Side-chain replacements in an antibody Fv against a Serratia RelE/ParE family toxin

Target, a type II toxin-antitoxin system RelE/ParE family toxin: MADIYLTKTFQGFAARERISDATIVKAAREMQHQRYDANLGGCVYKKRIARAGAGKRGGYRVLIVFRDEDRLFFMRGFAKSERENISADELQGLKHLAALYSWSTTGSYGG

Starting Fv: VH: EVQLVESGGGLVQPGGSLRLSCAASGFTFSDYDMHWVRQAPGKGLEWVAYIDPGIGLTYYADSVKGRFTISADTSKNTAYLQMNSLRAEDTAVYYCARNLDPTNPSYLGYWGQGTLVTVSS VL: DIQMTQSPSSLSASVGDRVTITCRASQSISNNLAWYQQKPGKAPKLLIYSASSLESGVPSRFSGSRSGTDFTLTISSLQPEDFATYYCQQVYIMPYTFGQGTKVEIK

In silico complex, binder last:
Amino acid sequence: MADIYLTKTFQGFAARERISDATIVKAAREMQHQRYDANLGGCVYKKRIARAGAGKRGGYRVLIVFRDEDRLFFMRGFAKSERENISADELQGLKHLAALYSWSTTGSYGG
Amino acid sequence: EVQLVESGGGLVQPGGSLRLSCAASGFTFSDYDMHWVRQAPGKGLEWVAYIDPGIGLTYYADSVKGRFTISADTSKNTAYLQMNSLRAEDTAVYYCARNLDPTNPSYLGYWGQGTLVTVSS
Amino acid sequence: DIQMTQSPSSLSASVGDRVTITCRASQSISNNLAWYQQKPGKAPKLLIYSASSLESGVPSRFSGSRSGTDFTLTISSLQPEDFATYYCQQVYIMPYTFGQGTKVEIK
Repeated sequence: MADIYLTKTFQGFAARERISDATIVKAAREMQHQRYDANLGGCVYKKRIARAGAGKRGGYRVLIVFRDEDRLFFMRGFAKSERENISADELQGLKHLAALYSWSTTGSYGG
Repeated sequence: EVQLVESGGGLVQPGGSLRLSCAASGFTFSDYDMHWVRQAPGKGLEWVAYIDPGIGLTYYADSVKGRFTISADTSKNTAYLQMNSLRAEDTAVYYCARNLDPTNPSYLGYWGQGTLVTVSS
Repeated sequence: DIQMTQSPSSLSASVGDRVTITCRASQSISNNLAWYQQKPGKAPKLLIYSASSLESGVPSRFSGSRSGTDFTLTISSLQPEDFATYYCQQVYIMPYTFGQGTKVEIK
């Protein structure tokens, strides 16, 4: 079972989009089985999830997830209704933040 | 039927600029990812750029980063490749491609016919 | 970046031959590999995705397999329409790099 961490930005997104803990756990398990839409490098992934509550396909939310071994960090989320885009600078910033999480884990105990 | 049609190729001098277009039809444009792949004459395939039109997420090959910009206009179902500071090694046929399906999002299942860009003095 | 080393660079074969083309990744990519066929003057055509899954409309004489970081495209009985250039592509991590290609020519 992966340990799941949510950034404050992602928590706000999840609340606005009414994304349940069960949906997040499901996405995390899919990530553990290499089911994601793109590997962006630096252990940062793009993951689409189905729109909740409709019962039908016809949209999705896009998650940016950092994976460090057994830990998954849900960094950002996007829904079409919010009209948010991710810039190259923002993606690079998320990768730098992810690298800090990795170094912190490795430097703590090494084992 | 999924169709992708590239346009905008031509002859350009080194240091010049050119904008390629990829007109898409037969699918919901914002639900799929678009790529540019190029092939220099007599050479192999080289992946160039990626966009998720729904969120504006982009990624570039190192050989073009800082010089090329991929973009998309979802109201026109069109992806673009703005090519600046062109070099002789950018001479190639440029293909646009769409991912296979949502379950297999990384594979290039649909390709346009290609458009030729020639960078020569 | 992941390097994809494809071999051979070219081969000559007769109709009916079994043809094997290999592609080696510079690191583990799991099953994140595609095979494409390209004929002169045409766009590439996806043959195989996920290392071994056959794309719709592709003849069953084509197959793909993986052993560690080594990937193989096999044509069990070469047909006249199979003379083309074949490319592998890793789709594990961006940038999605291609192998250099294998040209299959008539003997």

Heavy- and light-chain residues carry the prefixes H: and L: and are numbered sequentially along each chain; target residues have no prefix. All structures and binding outcomes here come from computation, not experiment.

The site lies mainly on the target's strands. At the start, H:D33 and H:D52 form salt bridges with K46 and R48, and H:D31 with helical K80. H:I55, H:L57 and H:Y59 cover a hydrophobic patch of L40, V62, F78 and the loop residue I86, while CDR-L3 meets N39. Each mutant is compared with the baseline, the best design up to that point.

(1) H:Y50T+H:S106L is likely, relative to the baseline, to be very detrimental to binding. In the baseline, H:Y50 of CDR-H2 hydrogen-bonds to K46, and H:S106 of CDR-H3 to the D37 backbone. Threonine has less reach and leucine lacks a hydroxyl, but the mutant cannot be placed reliably, so the cause is uncertain.

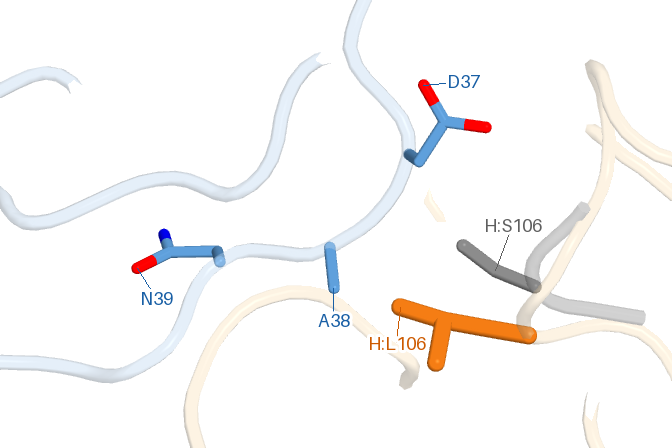
H:S106L overlaid on the baseline pose near D37, A38 and N39, with the old side chain gray, the new one orange and target residues blue. Each close-up shows one of several predicted models, with close polar atoms joined by dashes; the discussion ignores those that don't recur across predictions.

(2) When it comes to L:I93Y+L:Y96W, predicted binding gets far worse. In the baseline's CDR-L3, L:I93 rests against N39 and G41, and L:Y96 grazes D37 to N39. The larger rings may crowd this strand, although no dependable pose emerges to show it.

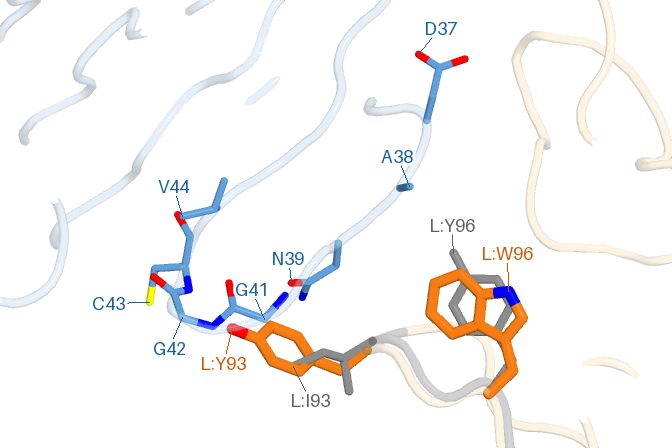
L:I93Y+L:Y96W overlaid on the baseline pose beside D37, N39 and G41.

(3) H:Y50W+H:G56A is worth a look, because it greatly impairs predicted binding. Tryptophan removes the hydroxyl that bonds to K46, and alanine may restrict the CDR-H2 backbone where glycine skims N85 and I86. The binding mode is again unresolved, and either replacement could be responsible.

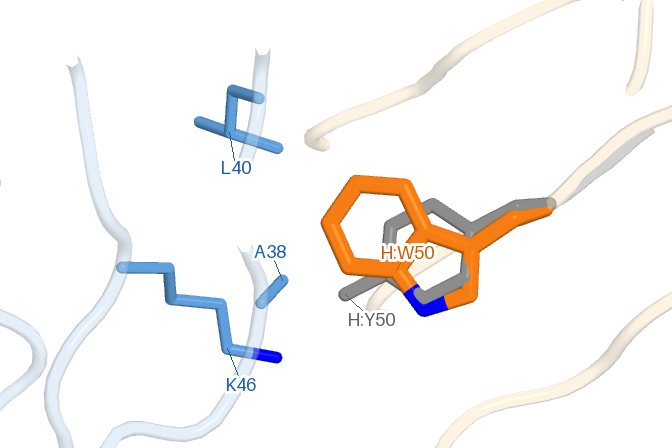
H:Y50W with A38, L40 and K46.

(4) H:G54I is likely to benefit binding. Glycine at this CDR-H2 position only brushes N85, whereas isoleucine lies against R48, Y60 and V62, plausibly filling a vacant, partly nonpolar space. H:P102 also gains contact with Y60, although the salt bridge from H:D31 to K80 is lost. This mutant becomes the baseline.

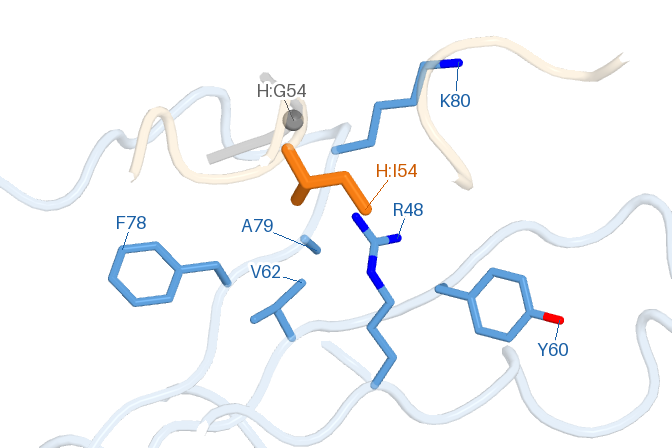
H:G54I among R48, Y60, V62 and F78.

(5) With L:E55Q, predicted binding gets worse. Neither residue makes lasting contact with the target from this CDR-L2 position, so the contacts do not explain the result.

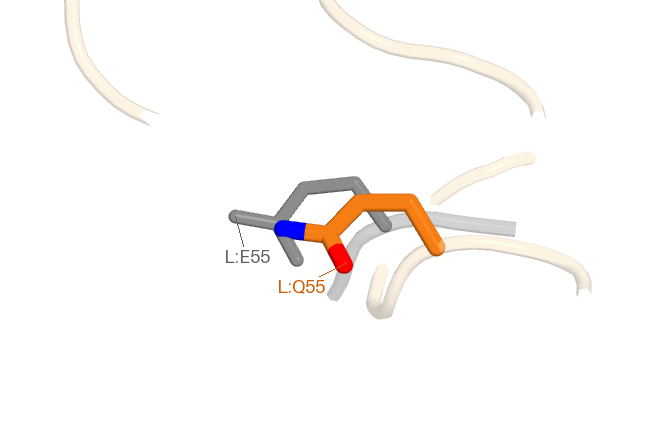
L:E55Q, with no target residue near enough to draw.

(6) L:S30W+L:N32K merits a look, as it impairs modelled binding. The original CDR-L1 residues offer only a faint contact from L:N32 to Y36. Both new side chains reach Q34, and the lysine hydrogen-bonds to its backbone. However, H:S30 and H:I54 lose R48, and H:T103 loses Y60, suggesting that gains at the rim come at the center's expense.

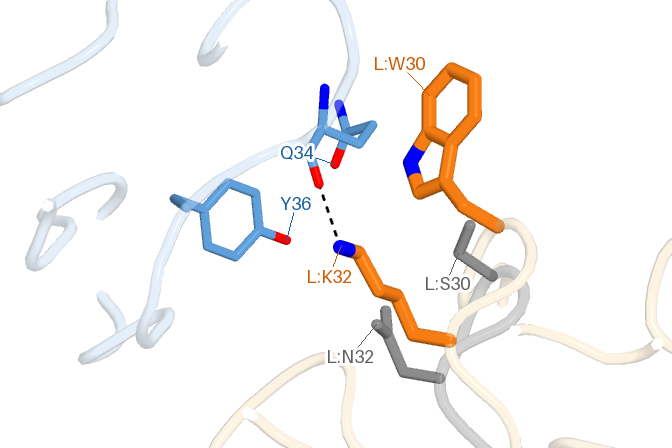
L:S30W+L:N32K beside Q34 and Y36.

(7) H:I54V+H:N104T is expected to be beneficial for binding. The shorter valine exchanges R48, Y60 and V62 for K80, while threonine, like the asparagine before it in CDR-H3, stays at the fringe of Y36 and D37. H:D31 recovers its salt bridge to K80, and the H:P102 backbone now bonds to R48 as that of H:S30 lets go. Both replacements enter the baseline, their separate effects unresolved by this comparison.

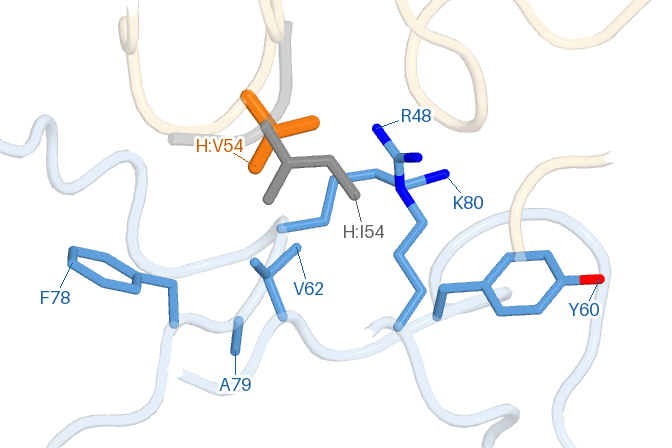
H:I54V with R48, Y60, V62 and K80.

(8) As for L:I93N, predicted binding gets far worse. Asparagine still lies against N39, but the heavy chain appears to shift: H:S30 leaves K80, H:D31 trades Y60 for R57, and H:D52 pairs with R61. The nonpolar isoleucine may help hold the whole Fv in register.

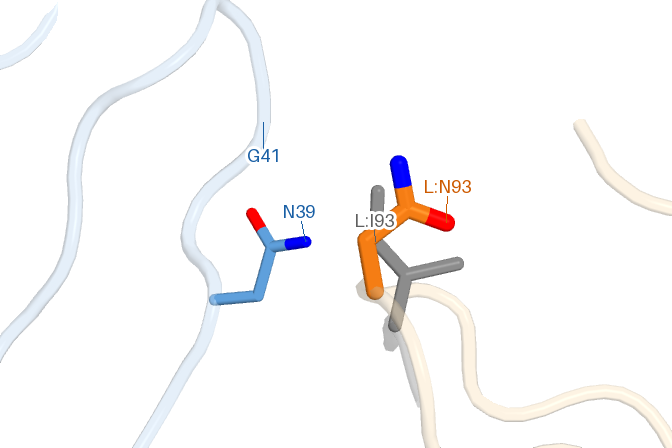
L:I93N next to N39 and G41.

(9) H:D52E+L:S30N deserves a look, because it hardly moves predicted binding. Aspartate forms salt bridges with K46 and R48; the longer glutamate touches both but pairs only with R48. Asparagine preserves the hydrogen bond that L:S30 now makes to Q34. These conservative replacements seem tolerated together, and the baseline stays.

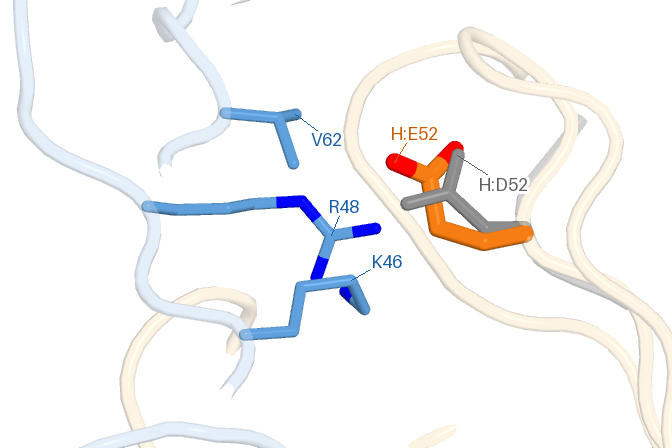
H:D52E with K46, R48 and V62.

(10) H:Y50F+L:N32K is likely to be strongly detrimental to binding. Without the hydroxyl, phenylalanine has only marginal contact with K46. Lysine again bonds to the Q34 backbone and leans on Y36, while L:S30 loses its bond to Q34. Every mutant lacking H:Y50 fares much worse, which suggests that the hydroxyl matters, though each carries a second replacement.

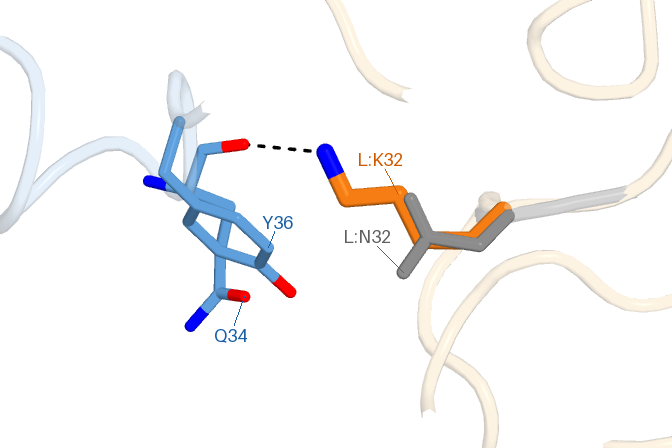
L:N32K beside Q34 and Y36.

(11) When it comes to H:V54I, predicted binding stays about where it was. Isoleucine leaves K80 for R48, V62 and F78, but the H:D31 salt bridge and the H:P102 backbone bond to R48 disappear. Valine is retained. Since the two residues perform alike, the gain in mutant 7 probably comes from H:N104T, whose faint contacts do not explain it.

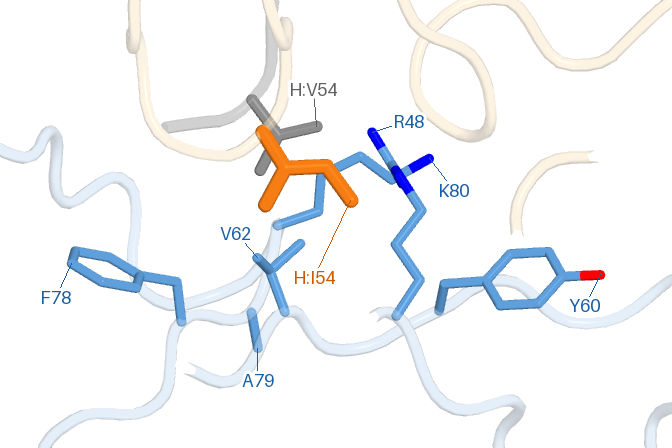
H:V54I among R48, V62, F78 and K80.

(12) H:G56Y+H:P102F is worth examining, because it severely impairs modelled binding. Tyrosine settles against N85, which glycine only skimmed. Phenylalanine touches R48 but gives up the proline's backbone bond to it and its contact with Y60, which H:T103 also loses. Replacing glycine and proline may reshape both loops.

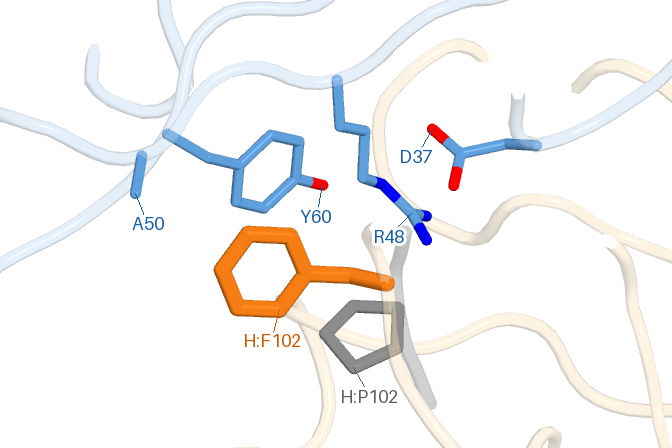
H:P102F with D37, R48 and Y60.

(13) H:Y32N+H:V54A is likely to improve binding over the baseline. In CDR-H1, asparagine touches R48 as lightly as tyrosine did. Alanine gives up K80 and only grazes V62, E84 and N85, while H:L57 regains contact with K46. Smaller side chains may let the loops seat better, but the contacts explain little and neither replacement can be credited alone. Both are carried forward.

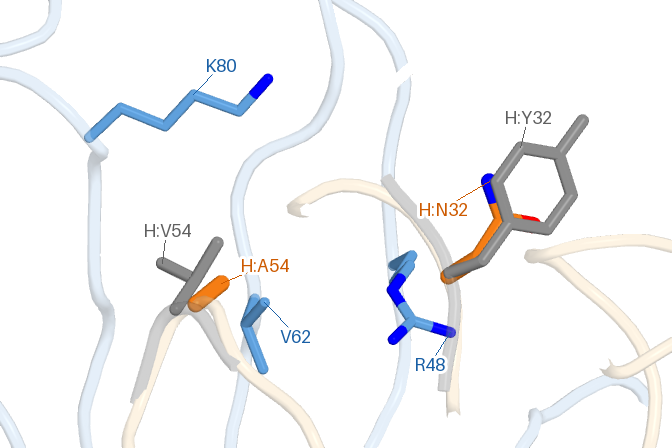
H:Y32N+H:V54A near R48, V62 and K80.

(14) With H:S30G+H:T103D, predicted binding gets worse. Serine's hydrogen bond to K80 gives way to a backbone bond to R61. Where threonine lay on Y60, aspartate forms salt bridges with K47 and K56 but approaches the acidic E30 and D37. H:D52 loses R48 and H:I55 loses V62, so the new charge pairs seem to accompany a less favorable, shifted pose.

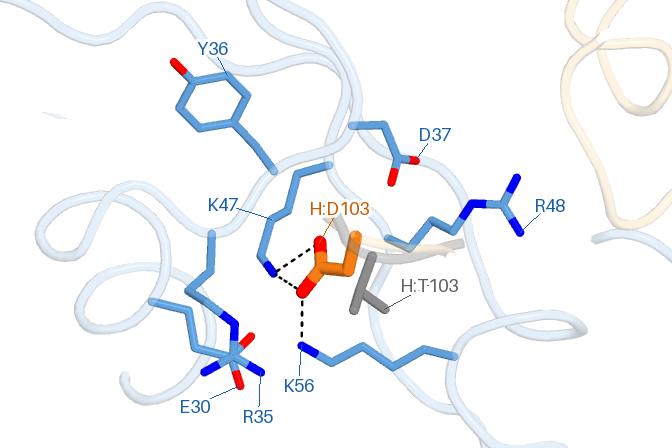
H:T103D among E30, D37, K47 and K56.

(15) H:L57F is worth a look, since it weakens predicted binding. Leucine fits among L40, K46 and I86. Phenylalanine keeps L40 and reaches L91 but loses the other two, and H:Y59 comes off L40. The flat ring probably suits this spot less well than a branched side chain.

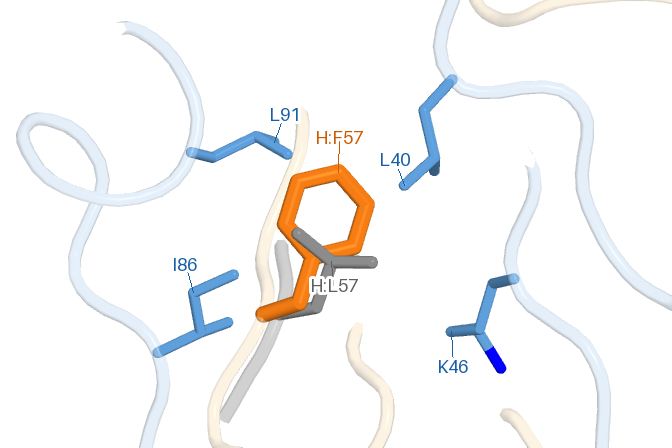
H:L57F with L40, K46, I86 and L91.

(16) H:I55A+H:G56L is expected to be highly detrimental to binding. Isoleucine contacts V62, F78 and I86, and its backbone hydrogen-bonds to that of I86; alanine keeps only F78. Leucine leans on N85, and the bonds from H:S30 and H:D31 to K80 vanish. Lost hydrophobic burial and lost glycine flexibility could both contribute.

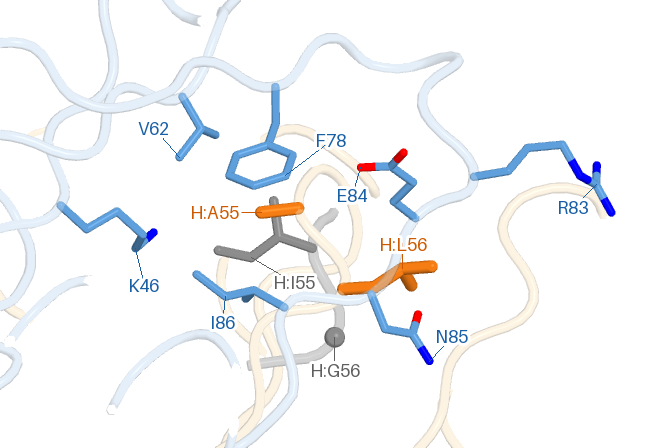
H:I55A+H:G56L with V62, F78, N85 and I86.

The best design overall is mutant 13, which differs from the start by H:Y32N+H:G54A+H:N104T. It is predicted to bind far better than the starting Fv, and its interface is modelled with confidence.

Final Fv: VH: EVQLVESGGGLVQPGGSLRLSCAASGFTFSDNDMHWVRQAPGKGLEWVAYIDPAIGLTYYADSVKGRFTISADTSKNTAYLQMNSLRAEDTAVYYCARNLDPTTPSYLGYWGQGTLVTVSS VL: DIQMTQSPSSLSASVGDRVTITCRASQSISNNLAWYQQKPGKAPKLLIYSASSLESGVPSRFSGSRSGTDFTLTISSLQPEDFATYYCQQVYIMPYTFGQGTKVEIK

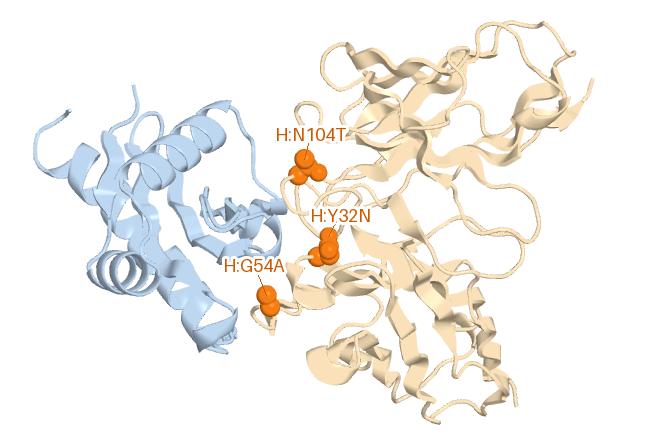
The final complex, with the target pale blue, the binder pale orange and side chains that differ from the start as orange spheres.

Against this target, the predictions favor acidic residues at H:33 and H:52 facing K46 and R48, with a tyrosine at H:50 to hydrogen-bond K46, and H:S30 and H:D31 engaging K80. The hydrophobic patch is best served by branched aliphatic residues at H:55 and H:57, supported by H:Y59. H:P102 and H:T103 cover Y60, and a nonpolar L:I93 suits N39. Position H:54 prefers an aliphatic side chain to glycine, though it need not be large: the best design combines alanine there with H:N32 and H:T104.

The predictions disfavor phenylalanine at H:57, asparagine at L:93 and glutamine in place of L:E55. On the weaker evidence of paired replacements, they also argue against replacing H:Y50, H:G56 or H:P102, shrinking H:I55, enlarging CDR-L3 side chains, or adding charge at L:32 or H:103. New peripheral contacts are not favored when they cost the central ones around R48 and Y60.